Researcher: What surface of the target does this antibody Fv cover?

Modeller: It covers a patch of LigA protein from Actinomycetes made mostly of loops, with a few strand residues, where charged, polar and hydrophobic side chains mingle. The structures are predictions, and every change in binding is computed from them rather than measured.

Researcher: The target sequence, possibly a single domain, is: MWHASMEVNMAVRFRLGSYTPVEGDPLGRSSVGFFPRMTEEEAWKAGRGCWKMSAEKLPRVRFALVVAEGAVRAVAEVTDFTAHGDRVALEGSLLGAGHPMYDAYIGQPDPVDNGSMNPVGYVALPEEQQFLMRACACGCGATSERDFLPGHETRAIMDRVREHFDGNPLKFVQWIDNTLASAAIVSGRQPS

The starting antibody is: VH: EVQLVQSGAEVKKPGESLKISCKGSGYRFDHYAIGWVRQMPGKGLEWMGYIYPGSSETRYSEKFKVQVTISADKSISTAYLQWSSLKASDTAMYYCARTSNSLYNIGPLDVWGQGTLVTVSS VL: DIVMTQTPLSLSVTPGQPASISCRSSQSLVDDDDLTSLHWYLQKPGQSPQLLIYEASNRFSGVPDRFSGSGSGTDFTLKISRVEAEDVGVYYCMQNYHLPLTFGQGTKVEIK

Modelled complex:
Amino acid sequence: MWHASMEVNMAVRFRLGSYTPVEGDPLGRSSVGFFPRMTEEEAWKAGRGCWKMSAEKLPRVRFALVVAEGAVRAVAEVTDFTAHGDRVALEGSLLGAGHPMYDAYIGQPDPVDNGSMNPVGYVALPEEQQFLMRACACGCGATSERDFLPGHETRAIMDRVREHFDGNPLKFVQWIDNTLASAAIVSGRQPS
Amino acid sequence: EVQLVQSGAEVKKPGESLKISCKGSGYRFDHYAIGWVRQMPGKGLEWMGYIYPGSSETRYSEKFKVQVTISADKSISTAYLQWSSLKASDTAMYYCARTSNSLYNIGPLDVWGQGTLVTVSS
Amino acid sequence: DIVMTQTPLSLSVTPGQPASISCRSSQSLVDDDDLTSLHWYLQKPGQSPQLLIYEASNRFSGVPDRFSGSGSGTDFTLKISRVEAEDVGVYYCMQNYHLPLTFGQGTKVEIK
Repeated sequence: MWHASMEVNMAVRFRLGSYTPVEGDPLGRSSVGFFPRMTEEEAWKAGRGCWKMSAEKLPRVRFALVVAEGAVRAVAEVTDFTAHGDRVALEGSLLGAGHPMYDAYIGQPDPVDNGSMNPVGYVALPEEQQFLMRACACGCGATSERDFLPGHETRAIMDRVREHFDGNPLKFVQWIDNTLASAAIVSGRQPS
Repeated sequence: EVQLVQSGAEVKKPGESLKISCKGSGYRFDHYAIGWVRQMPGKGLEWMGYIYPGSSETRYSEKFKVQVTISADKSISTAYLQWSSLKASDTAMYYCARTSNSLYNIGPLDVWGQGTLVTVSS
Repeated sequence: DIVMTQTPLSLSVTPGQPASISCRSSQSLVDDDDLTSLHWYLQKPGQSPQLLIYEASNRFSGVPDRFSGSGSGTDFTLKISRVEAEDVGVYYCMQNYHLPLTFGQGTKVEIK
């Protein structure tokens, strides 16, 4: 059984309400919300802020979808965010035809269909996976969806045991135990 | 300063029509949804539906969808609840209430009208 | 529809004593940003309802600090640390997670 301490990157979805004129908008807009025949650029401008969003979630958001009338109207890659009181706005670049995220979602039904009235929702999208690839942490030069290719975690550990502990796992284990005991004492937290 | 003022009490007979009003002041009327809540004598609160006056977007609870019409005239900052043919079972207190979120979703009902008592008796 | 169940439905309290009202929803009211779509209202005798607590635990403007809200998921509690005569009335929880908006049955609080 795998426990839920794992981090997951997720796309964010913003659902536009009805067209509404505004004054004093933090982003300088004269209106928000959906209107017929709005462009993808207009949808992004209307939907990128300002929302209550968890500070914990913001660093994990790479893609944003703007939904109106049940369909995805814009797809953007998020590059930054700005704070506006207790709300945020996302900065980003609109995606276009040829991008896997755009091609999969533009014009499609809202992928966050949980029935909630909250316009901000999050979803893990399969097409996002290719943008999460990273170098295998063993140092082999290959890429992986995880920190290691299958089996390379053991290889990485044993390479360090060979290099730094004379190939002796007991020395490695003792070193870990001593290091953690010292760190717990410094932090005021007891290891037992 | 933010206020919702409702029209006065009504005494009606079954089969008559009725339109009651809710006038907002002290805020941008077209920026906030106005909901309607029924309270039957001695009973709790029932949400009936809402309107966004700026867009005229209207949503109803299924229970009330065919029984009433919700509308608004944003030029006079007024929302309405109306019946085409009242029944004795429509006897209740009717409240209008504003949502606390102006731009993106329905928040809690933060400002309430004083209520309009509607009595329908033969 | 989300069903909101309050307990108790009636509560008689000696002045100055604490009171506690429970509200249970038929499904979770917490979203992915840990925002909770659960609110508390008080309807004093002869008056309109008034907002007390929004988003489970935030006191609305002008609400005394003897009122507090707590809870998560499906189970919520309103507490009054020291009941005063002005606190009599009917207390309602309400959810705005889904349409239609739904209220609990109400809890009538009286002074004995």

Numbering is sequential along each chain. H: and L: mark the heavy and light chains, and target residues have no prefix. What does L:L101T do in CDR-L3?

Modeller: This mutant is predicted to bind much more weakly than the starting design, our baseline. L:L101 rests against M117, a flexible, hydrophobic side chain. Threonine is shorter and more polar, so it probably covers the methionine poorly, but the mutant has no reliable pose to confirm that.

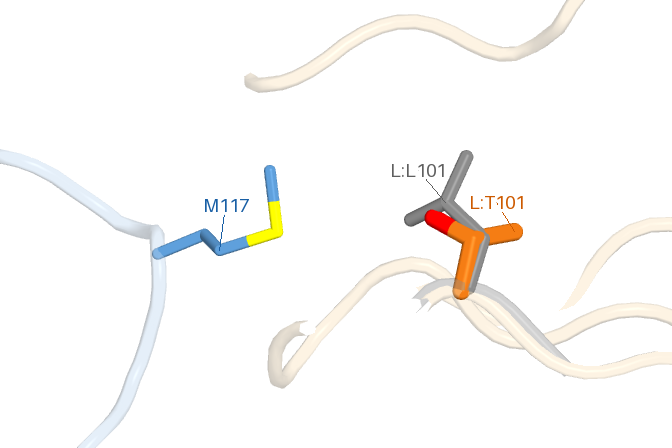
L:L101T is laid onto the baseline pose near M117, with the old side chain gray, the new one orange and the target residue blue. Dashes in these pictures mark polar contacts in a single prediction; the text follows the consensus of the predictions, so the two can differ.

Researcher: What about H:N105F, in CDR-H3?

Modeller: It is predicted to diminish binding. Phenylalanine lies against P119, as asparagine does, so the ring finds no new partner. L:D33 loses its contacts with M53 and S54, and new hydrogen bonds from L:D33 to N118 and from L:Y97 to the N114 backbone apparently fail to compensate.

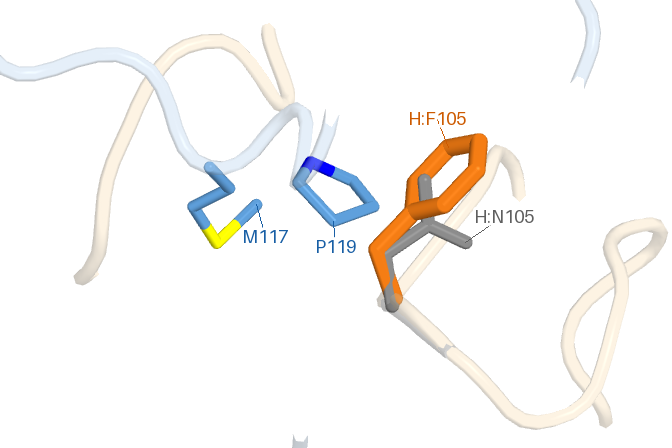
H:N105F is shown with M117 and P119.

Researcher: And serine in CDR-L3, L:L101S?

Modeller: The mutant is predicted to bind far more weakly. Its placement is too uncertain to describe new contacts. Serine, like threonine, puts a small hydroxyl-bearing side chain where leucine meets M117, which suggests that this position needs hydrophobic bulk.

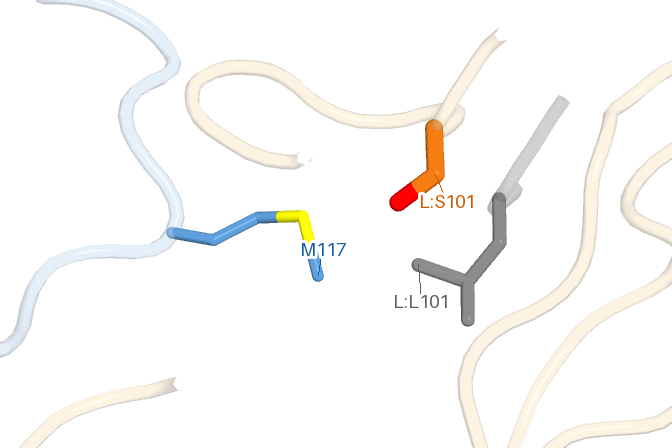
L:L101S is shown with M117.

Researcher: How does H:I106T/L:Y97N fare, changing both CDR3 loops?

Modeller: The pair is predicted to diminish binding. In the baseline, H:I106 touches M117, while L:Y97 leans on S116 and shares a backbone hydrogen bond with M117. Both replacements remove nonpolar surface, a plausible cost, but the mutant's pose is uncertain and the two effects cannot be separated.

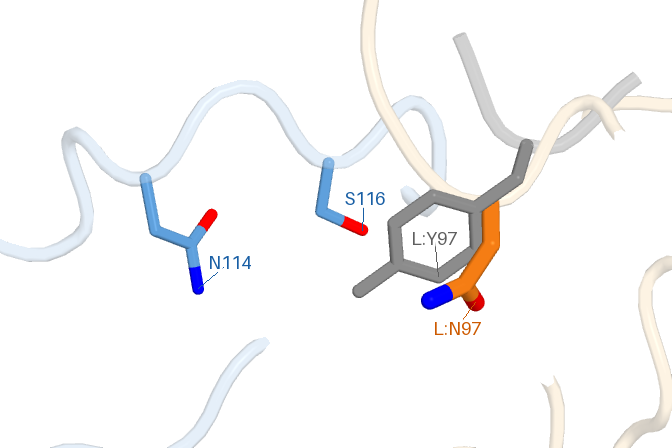
L:Y97N appears with N114 and S116.

Researcher: What happens with H:N101E in CDR-H3?

Modeller: It is predicted to boost binding, and becomes the baseline. Asparagine only grazes R87, whereas the longer, negatively charged glutamate lies along K52 and forms salt bridges with both K52 and R87. H:Y104 also gains hydrogen bonds to T20 and the S18 backbone, and H:N105 gains one to R87. Together these seem to outweigh the contacts that L:L35 and L:E55 lose with K52.

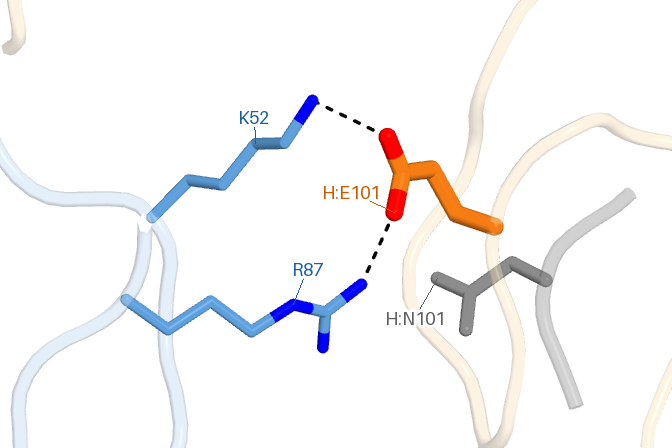
H:N101E is shown with K52 and R87.

Researcher: And at the neighbouring position, H:S102D?

Modeller: This mutant is predicted to bind much more tightly, so it is carried forward. Serine hardly reaches R87, but aspartate forms a salt bridge with it. Arginine's broad charged group can engage two carboxylates, which probably explains the gain, even though H:E101 now sits near the like-charged D86. H:E57 adds a hydrogen bond to S18, and H:N105 switches its hydrogen bond from R87 to the C50 backbone.

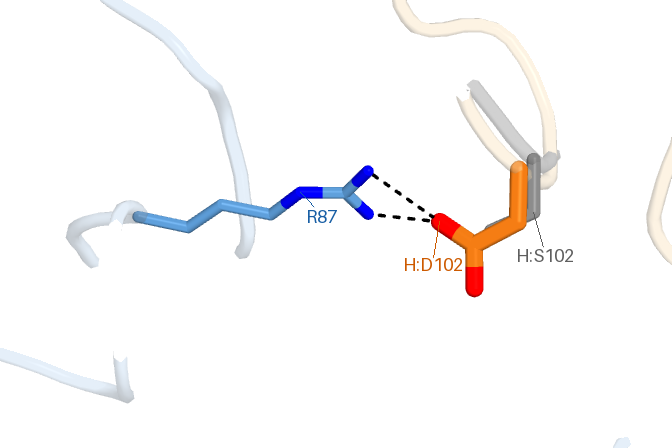
H:S102D appears with R87.

Researcher: What does tyrosine do there, in H:D102Y?

Modeller: It is predicted to diminish binding sharply. The salt bridge disappears, and the neutral ring only brushes V22 and R87. The hydrogen bonds from H:E57 to S18 and from H:N105 to C50 go too. Since neither serine nor tyrosine matches aspartate, charge appears to matter more than size, and H:D102 stays.

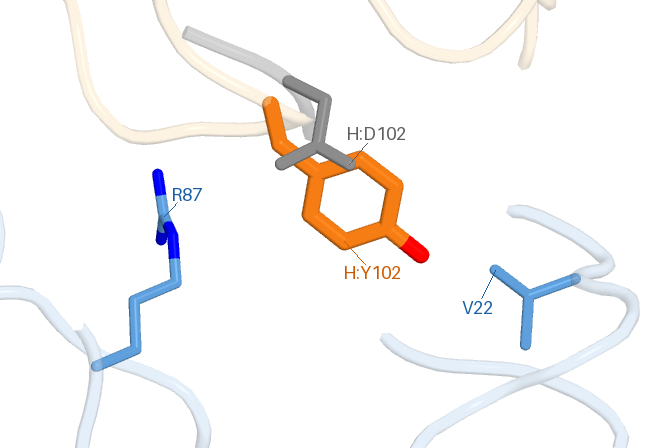
H:D102Y is shown with V22 and R87.

Researcher: How about L:Y97F/L:L101V, both in CDR-L3?

Modeller: That mutant is predicted to bind much more weakly. L:F97 keeps the S116 contact and the backbone bond to M117, and also touches G115, but lacks tyrosine's hydrogen bond to the N114 backbone. The shorter L:V101 loses M117, although H:Y50 now meets it. Hydrogen bonds from H:Y104 to T20 and from L:D31 to S116 also vanish. Either mutation could be responsible, though the valine fits the idea that leucine's reach matters.

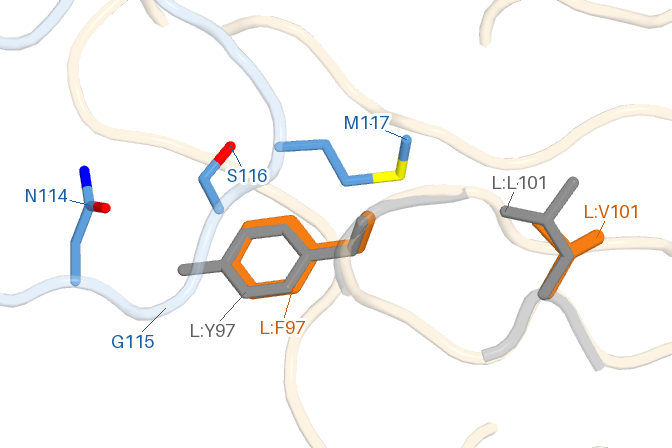
L:Y97F/L:L101V appears with N114, G115, S116 and M117.

Researcher: What comes of H:N105D/L:D33N, in CDR-H3 and CDR-L1?

Modeller: Together they are predicted to diminish binding. In this baseline, H:N105 hydrogen-bonds to the C50 and K52 backbones and rests against W51 and R87. Aspartate trades these for a salt bridge with R87 while H:D102 loses its own, so the acids may be competing. L:N33 keeps the hydrogen bonds to S54 and Y122 and adds one to the K52 backbone, but no longer nestles against M53 and S54. The cost could lie with either change.

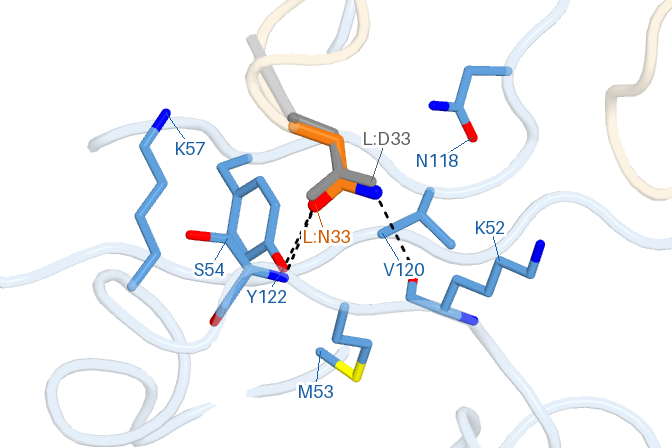
L:D33N is shown with target residues including K52, M53, S54, V120 and Y122.

Researcher: And H:H31D/H:N105G, in CDR-H1 and CDR-H3?

Modeller: This mutant is predicted to bind far more weakly. H:H31 sits against V22, whereas aspartate merely skims P21. Glycine has no side chain to replace the amide of H:N105 and makes no lasting contact. L:D31 also loses its bond to S116, and L:L35 its contact with N118. Both mutated sites give up interactions, so both may contribute.

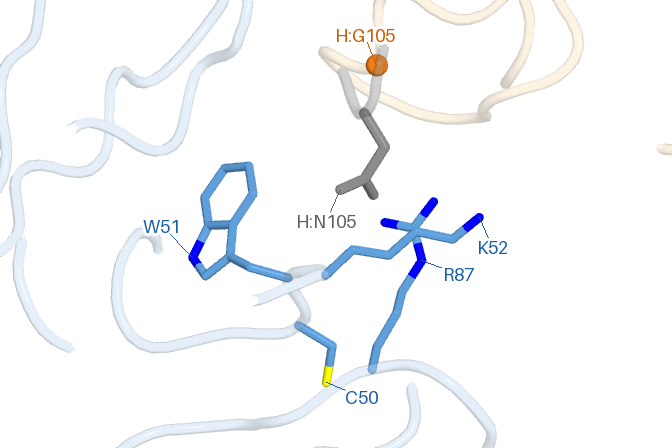
H:N105G appears with C50, W51, K52 and R87.

Researcher: What about H:H31Y/L:H98A, in CDR-H1 and CDR-L3?

Modeller: The pair is predicted to boost binding, and both mutations join the baseline. H:Y31 keeps the V22 contact and adds a hydrogen bond to the E23 backbone, while H:R28 gains a salt bridge to E23. L:A98 gives up histidine's hydrogen bond and close fit with G115. K52 gains contacts with H:N105 and H:I106 but loses its salt bridge to H:E101, and light-chain hydrogen bonds to S116 and Y122 disappear. Tyrosine's longer reach may help, but neither mutation is seen alone.

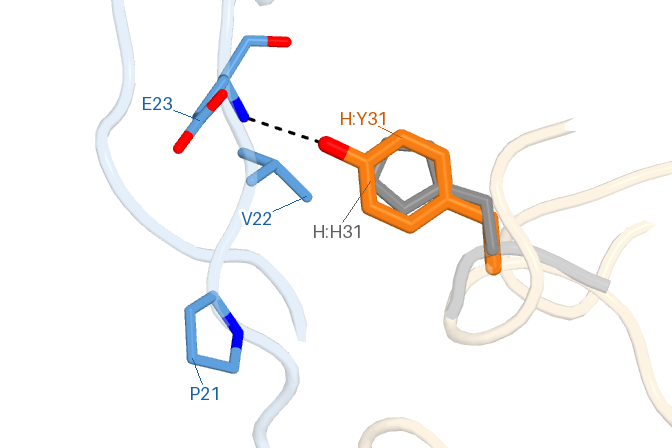
H:H31Y is shown with P21, V22 and E23.

Researcher: How does H:Y104Q/H:G107D fare in CDR-H3?

Modeller: It is predicted to diminish binding greatly. H:Y104 lies over G17 and S18, hydrogen-bonding to T20 and the S18 backbone, whereas glutamine meets V32 and W51 instead. H:D107 forms a salt bridge with K52 where glycine has no stable contact, but H:E101 and H:I106 lose their hold on that lysine. The new charge pair seems unable to repay what is lost around it.

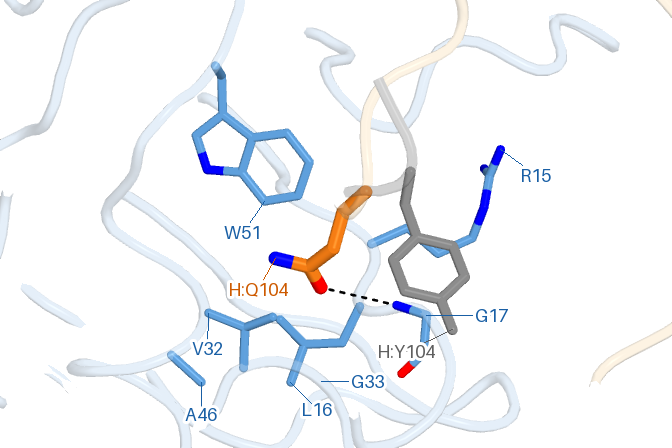
H:Y104Q appears with target residues including G17, V32 and W51.

Researcher: And H:L103G, in the same loop?

Modeller: The mutant is predicted to bind much more weakly. Leucine's hydrophobic contact with V22 is gone, and glycine may also loosen the loop. Nearby contacts shift: H:Y31 picks up P21 and H:Y104 picks up V32, while H:E101 leaves K52.

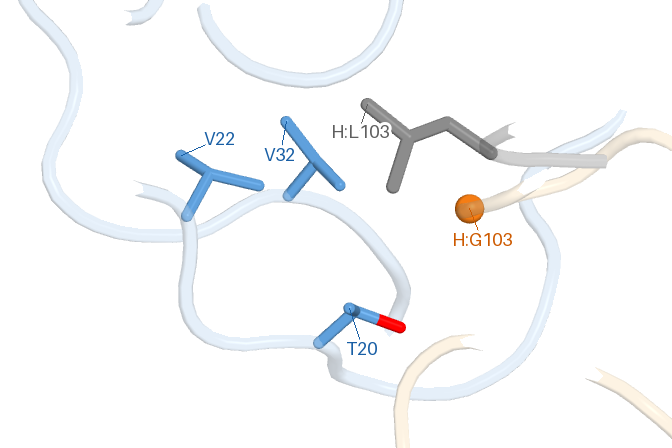
H:L103G is shown with T20, V22 and V32.

Researcher: What does H:Y104T/L:N96I do across the two CDR3 loops?

Modeller: It is predicted to diminish binding by a wide margin. Threonine retains only the G17 contact, losing tyrosine's hydrogen bonds to S18 and T20. L:I96, like the asparagine it replaces, scarcely meets M117. H:E101 regains its salt bridge to K52, but H:N105 and H:I106 lose contacts there. Both mutants lacking H:Y104 point to the value of its ring and hydroxyl, though each carries another mutation.

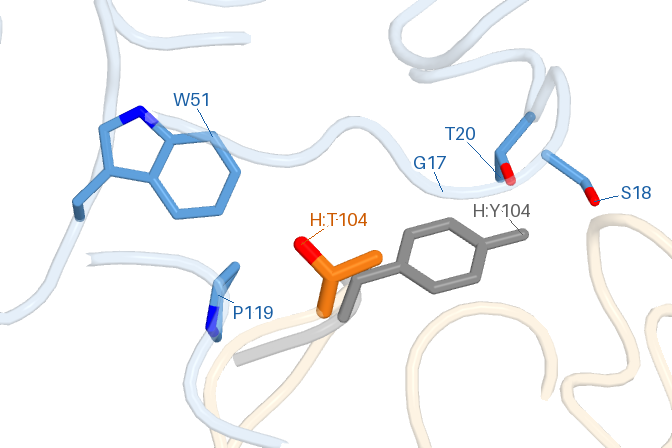
H:Y104T appears with G17, S18, T20, W51 and P119.

Researcher: What about H:R28K in CDR-H1?

Modeller: It is predicted to leave binding about the same, and the baseline keeps arginine. H:R28 forms a salt bridge with E23, whereas lysine makes only glancing contact. The contacts do not explain why that loss costs so little.

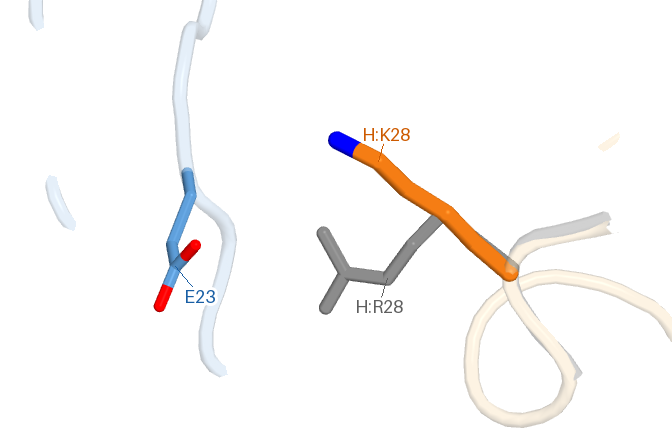
H:R28K is shown with E23.

Researcher: Which design comes out best overall?

Modeller: The one carrying H:H31Y/H:N101E/H:S102D/L:H98A, which is predicted to bind much more tightly than the start and has a confidently modelled interface. Its sequence is: VH: EVQLVQSGAEVKKPGESLKISCKGSGYRFDYYAIGWVRQMPGKGLEWMGYIYPGSSETRYSEKFKVQVTISADKSISTAYLQWSSLKASDTAMYYCARTSEDLYNIGPLDVWGQGTLVTVSS VL: DIVMTQTPLSLSVTPGQPASISCRSSQSLVDDDDLTSLHWYLQKPGQSPQLLIYEASNRFSGVPDRFSGSGSGTDFTLKISRVEAEDVGVYYCMQNYALPLTFGQGTKVEIK

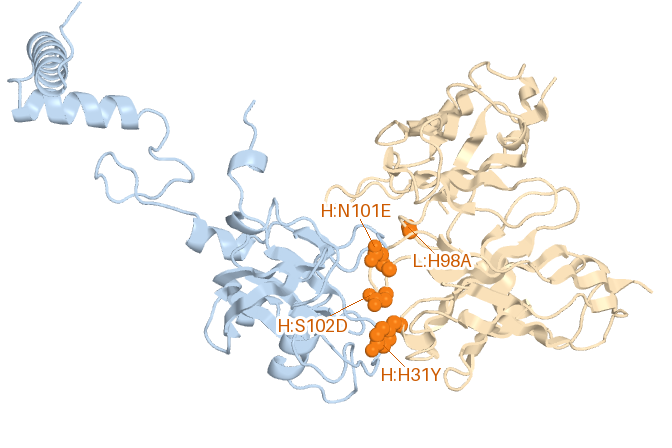
The whole final complex shows the target in pale blue and the binder in pale orange, with side chains that differ from the start as orange spheres.

Researcher: So what does this target want from a binder?

Modeller: The predictions favor acidic side chains facing R87 and K52, namely glutamate at H:101 and especially aspartate at H:102. They also favor full-length hydrophobic side chains, with L:L101 against M117 and H:L103 against V22. At H:105 they prefer asparagine, whose neutral amide suits the backbone around C50 and K52.

Paired mutations give less direct support for H:Y104 over S18 and T20, H:I106 on M117, L:Y97 along N114 to M117, and H:Y31 beside V22 and E23. H:28 accepts arginine or lysine.

The predictions argue against shrinking the hydrophobic contacts, placing aromatic rings at H:102 or H:105, or adding acids that may displace existing partners of K52 and R87.